# Mutations in an antibody Fv against thioredoxin

The binder covered the surface of *Candidatus* Schneideria nysicola thioredoxin around its active-site cysteines, along with neighboring loops and the edge of a short helix. Nothing was measured: all structures and outcomes here came from a prediction model.

Target: MNNVDNKIIYLNDKNFDKVVLQSDTACLVDFWADWCAPCKQISAILDEICKDFDKNLIIAKLNVSEYTSIANKYNIRSIPTLLLFRNGEVIANKTGSCSKEQLMTFLRTSI

Starting Fv: VH: QVQLLESGAELARPGASVKLSCKASGYTISDFDMQWVRQRPGQGLEWIGAIDPFAGTTRYSQKFKGKATLTADTSSSTASMQLSSLASEDSAVYYCARIGFRDDYWGQGTSVTVSS VL: DIQMTQSPSSLSASLGGKVTITCKANQDIRGNVAWYQHKPGKGPRLLIYYASKLQSGISSRFSGSGSGRDYSFSISNLEPEDAATYYCLQLKTIYLTFGGGTKLEIK

This is the structural model for those sequences.
Amino acid sequence: MNNVDNKIIYLNDKNFDKVVLQSDTACLVDFWADWCAPCKQISAILDEICKDFDKNLIIAKLNVSEYTSIANKYNIRSIPTLLLFRNGEVIANKTGSCSKEQLMTFLRTSI
Amino acid sequence: QVQLLESGAELARPGASVKLSCKASGYTISDFDMQWVRQRPGQGLEWIGAIDPFAGTTRYSQKFKGKATLTADTSSSTASMQLSSLASEDSAVYYCARIGFRDDYWGQGTSVTVSS
Amino acid sequence: DIQMTQSPSSLSASLGGKVTITCKANQDIRGNVAWYQHKPGKGPRLLIYYASKLQSGISSRFSGSGSGRDYSFSISNLEPEDAATYYCLQLKTIYLTFGGGTKLEIK
């Protein structure tokens, strides 16, 4: 039985549509930047939990400094921000720092 | 509706300490960094440091290490900065700020005057 | 570690005119610069984020451009209310840095 290679996808202007909008799988997108200290905590939590997911959730990250137009399209105002996509639409969002437990609750109640 | 309300003006003697406060309303302060900035008379804006209230971690401009100490109390929604060993060079207006991607909020500034 | 060299330190300009202010970083900051207006008795006001993006509610008379280490900020069709001090701010890392500021006077 082959283990699925669960890893975080780093988004750019070339892969955003395919990974996030055109997938049948729910996609959690982490909007971040290097200057954002709380974003580092979210990144660490995502690294930890991505090991435990099967194929039910895509975890991806978008650097708002590099891909500002994508961030503006989704009206990102503050970071960290998590958007949950399903079938090409935003179905949930969470802004600000959170614990692992809070993030898991967000995912369970939104998927 | 986000507001940062800073404490009132301070007059201090050289060698004393003061503690400036920044009360946040309209959001949960543990969600984002709080920045501190000063402006000395006739000078430009200087970044002092920042606190991540969720993690309780801080970082400082090298110039302000040992001068400024940043804390936050999430239960009172208040970030604070202590300035120690005050000298005339510390006379300035001090701002707290939440600097985000597009959201940007500043306090009104607190004047500190160190009289010799 | 990142230093921002802003010039000029002061400007005088006429109503209806245009001014340009520059900031140069000591390393590539990949567009991680914001521009602020500061008037006495008020907190700084964000005008431009990420080098060129106009903040909501800010006049399109304000603009920004640049890349790498070199960034510019311009005000066109100057109005009396534009008299202020302007600052660039680098946000490449968790250690922020302001430029030295440019005082603009309207004659």

Binder residues carry H: or L: for the heavy or light chain, and target residues have no prefix. Numbering is sequential along each chain.

## Trial 1: H:A55S/H:D103S

With H:A55S/H:D103S, the binder was predicted to perform like the starting design, which was kept. In CDR-H3, H:S103 gave up the aspartate's salt bridge to R77 and hydrogen bond to S78, but still bonded to the R77 backbone. H:S55 lost a faint contact with Q41. The salt bridge seemed dispensable, although a new bond from H:R102 to N72 may have compensated.

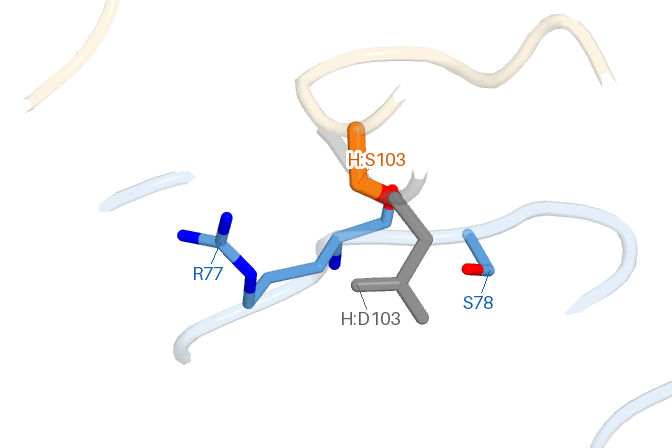
H:D103S beside R77 and S78, with the old side chain gray, the new one orange and target residues blue. The close-ups each come from a single predicted structure, whose polar contacts are dashed; the description keeps to bonds found in a majority of the models.

## Trial 2: H:F54G/L:L91M

As for H:F54G/L:L91M, predicted binding ended up far worse, with no reliable pose. H:F54 in CDR-H2 had lain against S97, C98 and S99, and L:L91 in CDR-L3 against W35. Glycine removed the ring and methionine reshaped the W35 contact; either could have been responsible.

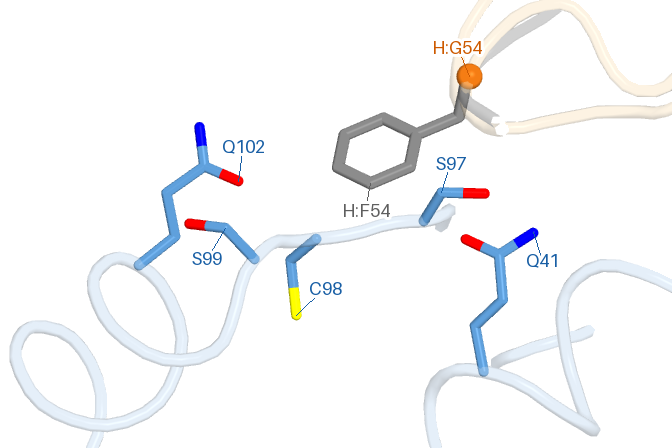
H:F54G overlaid on the earlier pose, near S97, C98 and S99.

## Trial 3: H:F54W/H:R102K

Per the model, H:F54W/H:R102K probably lowered affinity sharply, and the complex became uncertain. Tryptophan may have been too bulky beside S97–S99. Lysine kept the positive charge near R77 but may not have reproduced the arginine's packing there or its hydrogen bond to N75.

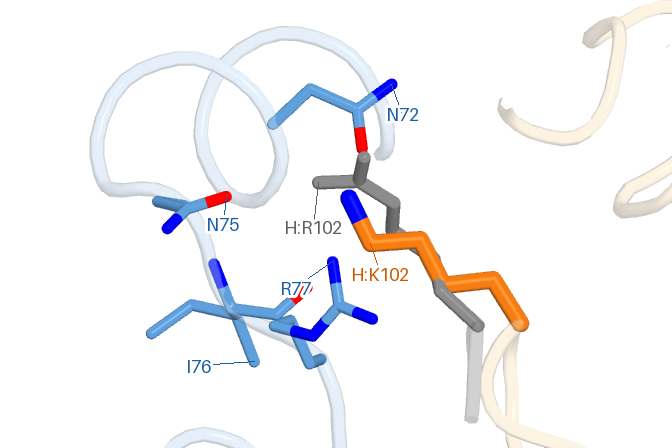
H:R102K overlaid on the earlier pose, near N75 and R77.

## Trial 4: H:R98T/L:L91I

H:R98T/L:L91I was predicted to fall far short of the best design so far and could not be placed with confidence. Threonine probably could not reach S78, to which H:R98 in CDR-H3 had hydrogen-bonded, while isoleucine changed the branching against W35. Neither effect was isolated.

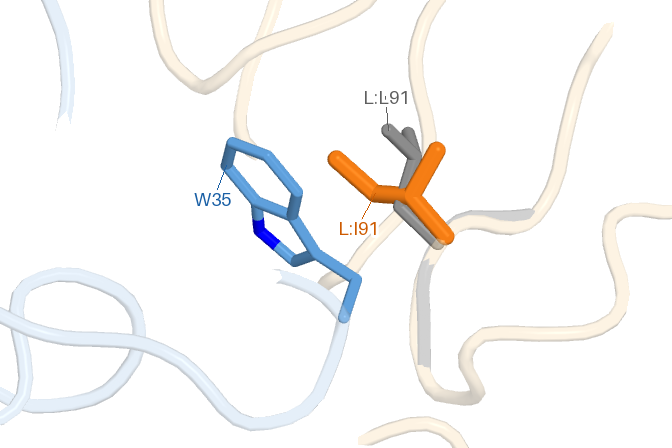
L:L91I overlaid on the earlier pose, next to W35.

## Trial 5: H:F101W/H:R102P

With H:F101W/H:R102P, modelled binding was much weaker and no convincing pose emerged. H:F101 in CDR-H3 had nestled among V64, T68, A71, I76 and R77, where tryptophan might not fit. Proline lacks an amide hydrogen and may have disrupted the backbone pairing of H:R102 with R77.

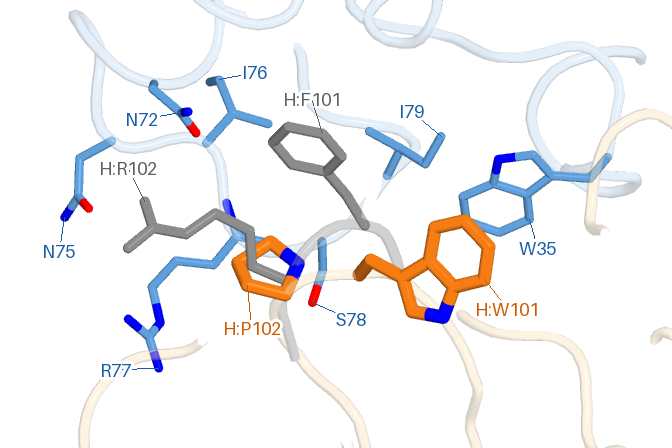
H:F101W/H:R102P overlaid on the earlier pose, near N72, I76 and R77.

## Trial 6: H:F101Y/L:K92H

According to the model, H:F101Y/L:K92H probably boosted affinity, and both mutations were carried forward. Tyrosine preserved the ring's packing, added contact with W35 and hydrogen-bonded to N72. L:H92 in CDR-L3 only grazed D34, losing the lysine's salt bridge. The hydroxyl was the likelier source of the gain, suiting a hydrophobic pocket with a polar rim.

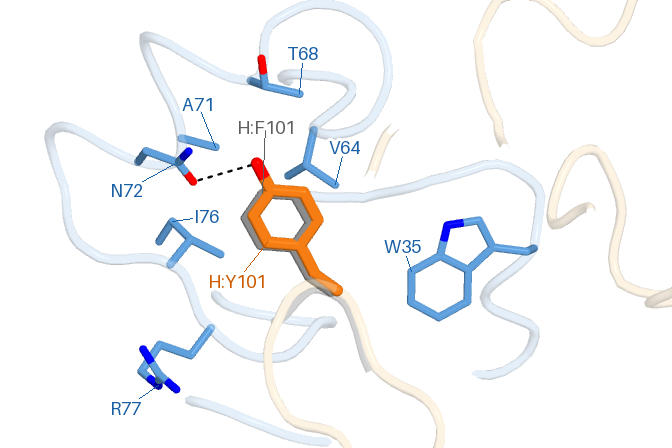
H:F101Y among W35, V64, T68, A71, N72, I76 and R77.

## Trial 7: H:D52Y/H:F54R

H:D52Y/H:F54R was predicted to outperform the best design so far and replaced it. In CDR-H2, H:D52 had touched only P38; tyrosine spread across A37, P38, Q41 and S97 and hydrogen-bonded to the last two. H:R54 kept the C98 contact and bonded to both the side chain and backbone of S97. Together they appeared to suit a partly polar surface.

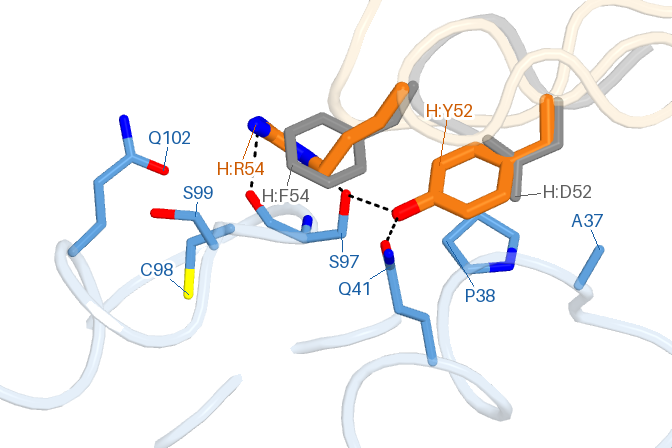
H:D52Y/H:F54R beside A37, P38, Q41, S97 and C98.

## Trial 8: H:R54K/H:Y101F

As for H:R54K/H:Y101F, the binder was expected to bind worse. Lysine still reached the S97 backbone but lost the side-chain bond and the C98 contact. Phenylalanine stayed in the pocket without bonding to N72. Charge and ring were both conserved, suggesting that the finer polar contacts mattered.

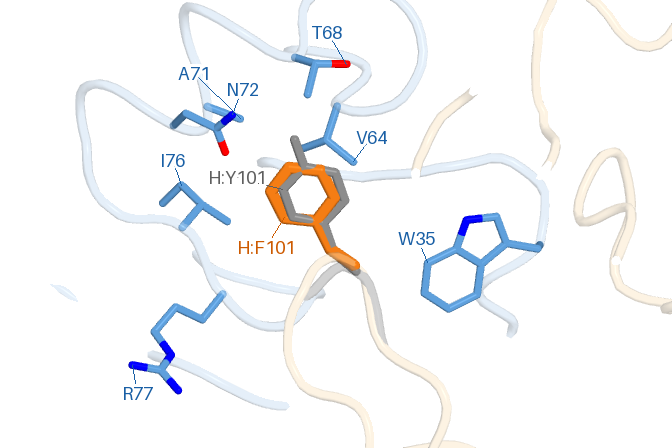
H:Y101F near V64, T68, N72 and I76.

## Trial 9: H:Y101F/L:T93L

In the model, H:Y101F/L:T93L probably reduced affinity greatly, leaving the binding mode unresolved. The hydroxyl that reached N72 was again removed. Since phenylalanine had supported a pose before, suspicion also fell on the leucine in CDR-L3, though L:T93 had only brushed D34 and W35. Those contacts did not explain so large a drop.

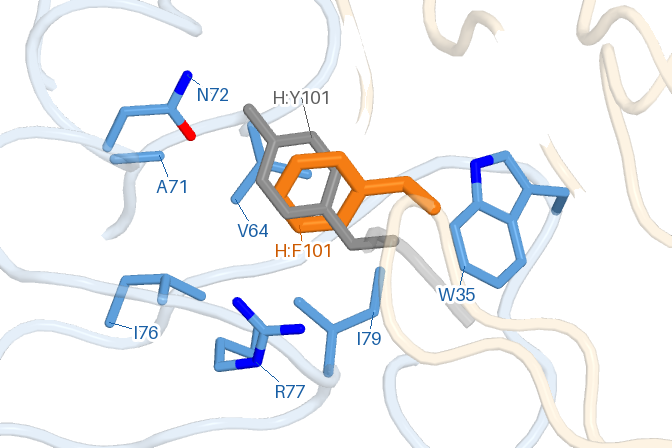
H:Y101F overlaid on the earlier pose, near V64, N72 and I76.

## Trial 10: H:F32E/H:Y52F

H:F32E/H:Y52F was predicted to perform far below the best design so far, with no trustworthy complex. H:F32 in CDR-H1 had covered S78, I79, T95 and G96, where burying a carboxylate would probably be costly. H:F52 also lacked the hydroxyl for bonding to Q41 and S97.

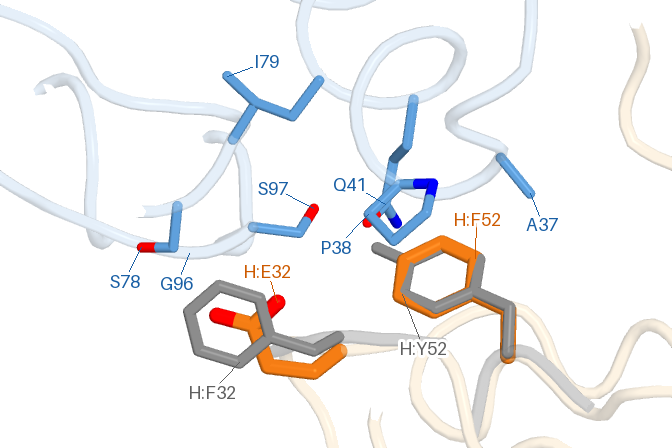
H:F32E/H:Y52F near P38, Q41, I79, G96 and S97.

## Trial 11: H:A55E/L:K53N

With H:A55E/L:K53N, predicted binding improved, and both mutations were kept. H:A55 in CDR-H2 had scarcely reached Q41, and L:K53 in CDR-L2 had by now scarcely touched T68. Each replacement packed against its partner and hydrogen-bonded to it. Elsewhere, H:R59 and L:Y50 gained bonds to W35, and H:Y101 to the T68 backbone. Better polar pairing at the edges plausibly helped.

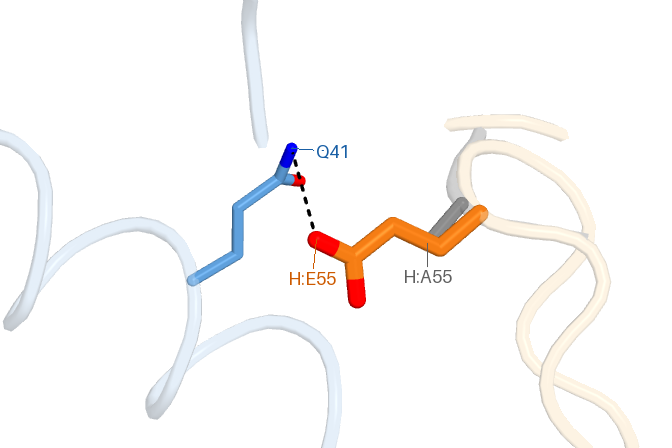
H:A55E beside Q41.

## Trial 12: H:Y52F/L:L91R

Per the model, H:Y52F/L:L91R probably lowered affinity. H:F52 still lay against P38, Q41 and S97 but lost its hydrogen bonds, and H:D31 and H:R54 each lost a bond to S97. L:R91 still packed against W35, though with a charge where leucine had none. Either mutation could have contributed.

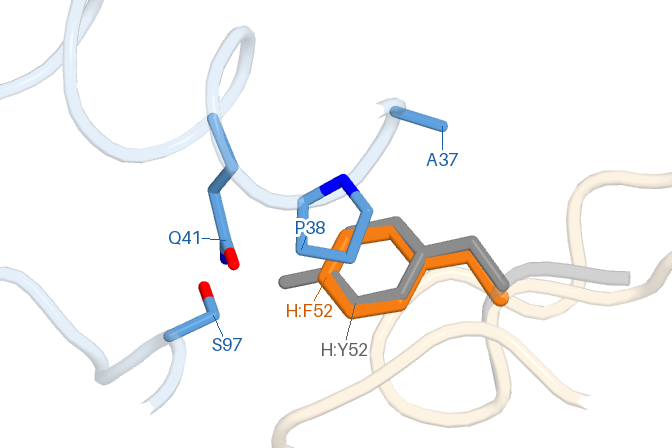
H:Y52F beside A37, P38, Q41 and S97.

## Trial 13: H:G100D/L:I94Y

H:G100D/L:I94Y was predicted to match the best design so far and was not retained. In CDR-H3, H:D100 packed against W35 and S78 and bonded to the I79 backbone, where glycine had made little contact. In CDR-L3, L:Y94 extended beyond W35 to D34, C36 and K40, hydrogen-bonding to K40. Losing the H:F32 contact with T95 and the H:Y101 bond to T68 may have offset these gains.

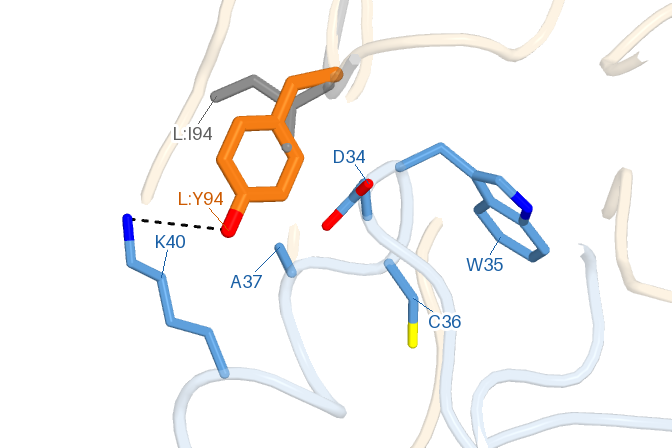
L:I94Y beside D34, W35, C36 and K40.

## Trial 14: H:D33Y/L:Y50H

As for H:D33Y/L:Y50H, computed binding ended up far worse, without a dependable pose. H:D33 in CDR-H1 had bonded to the A37 backbone beside P38, perhaps leaving no room for tyrosine. In CDR-L2, the shorter histidine may have missed the bond L:Y50 made to W35 and its packing against S65 and T68.

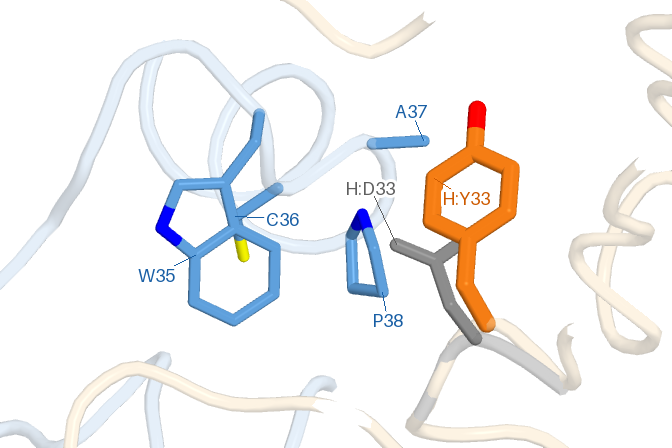
H:D33Y overlaid on the earlier pose, near A37 and P38.

## Trial 15: H:R98W/H:G100L

According to the model, H:R98W/H:G100L probably left affinity about unchanged, and it was not adopted. H:R98 had by now made only marginal contact with S78, and tryptophan made no lasting contact. H:L100 packed against S78 and paired backbones with I79, but H:R59 and H:Y101 lost their bonds to the W35 and T68 backbones, a seemingly even exchange.

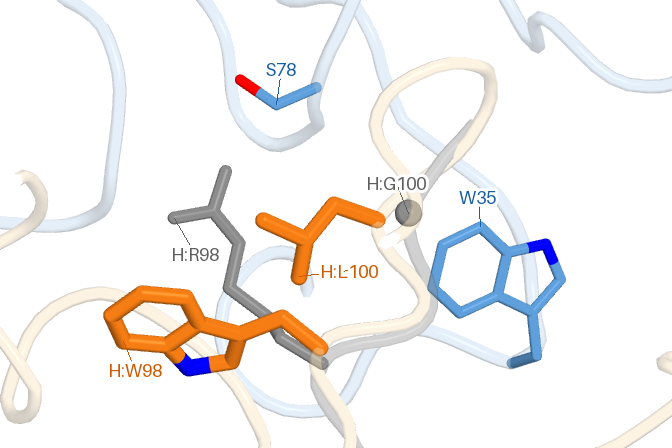
H:R98W/H:G100L near W35 and S78.

## The final design and the target's preferences

The best design came from trial 11 and carried H:D52Y/H:F54R/H:A55E/H:F101Y/L:K53N/L:K92H. It was predicted to bind far better than the start, with a confidently modelled interface.

Final Fv: VH: QVQLLESGAELARPGASVKLSCKASGYTISDFDMQWVRQRPGQGLEWIGAIYPREGTTRYSQKFKGKATLTADTSSSTASMQLSSLASEDSAVYYCARIGYRDDYWGQGTSVTVSS VL: DIQMTQSPSSLSASLGGKVTITCKANQDIRGNVAWYQHKPGKGPRLLIYYASNLQSGISSRFSGSGSGRDYSFSISNLEPEDAATYYCLQLHTIYLTFGGGTKLEIK

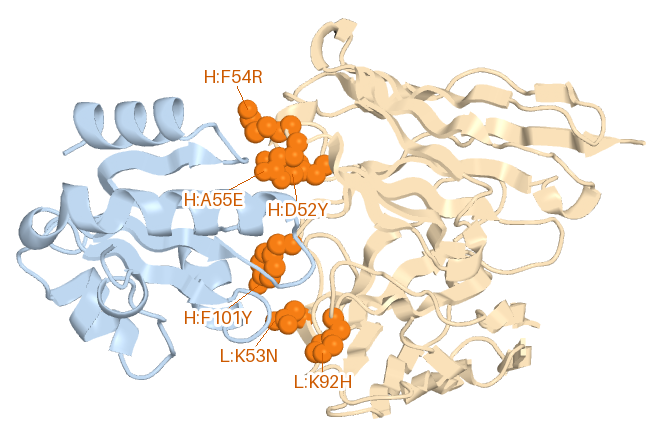
The final complex, with the target pale blue, the binder pale orange and side chains that differ from the start as orange spheres.

The predictions favored side chains that both packed and hydrogen-bonded: H:Y101 in the V64/A71/I76 pocket reaching N72, H:Y52 across P38 reaching Q41 and S97, and H:R54 at S97. At the edges they favored the polar H:E55 and L:N53, facing Q41 and T68. Mutations always came in pairs, so these assignments remained inferences.

The rest of the interface rested on the H:F32 ring over I79 and G96, the small H:D33 beside P38, L:Y50 and L:L91 against W35, and backbone pairing of H:D31 with S97 and of H:R102 with R77. Every pair that altered H:F32, H:D33, H:R102, L:Y50 or L:L91 fared worse in the model, as did those that removed a hydroxyl from H:Y52 or H:Y101 or put glycine or tryptophan at H:54. The predictions argued against such changes. Giving up the salt bridge to D34 or R77 appeared tolerable, while extra contacts at H:100 and L:94 brought no net predicted gain.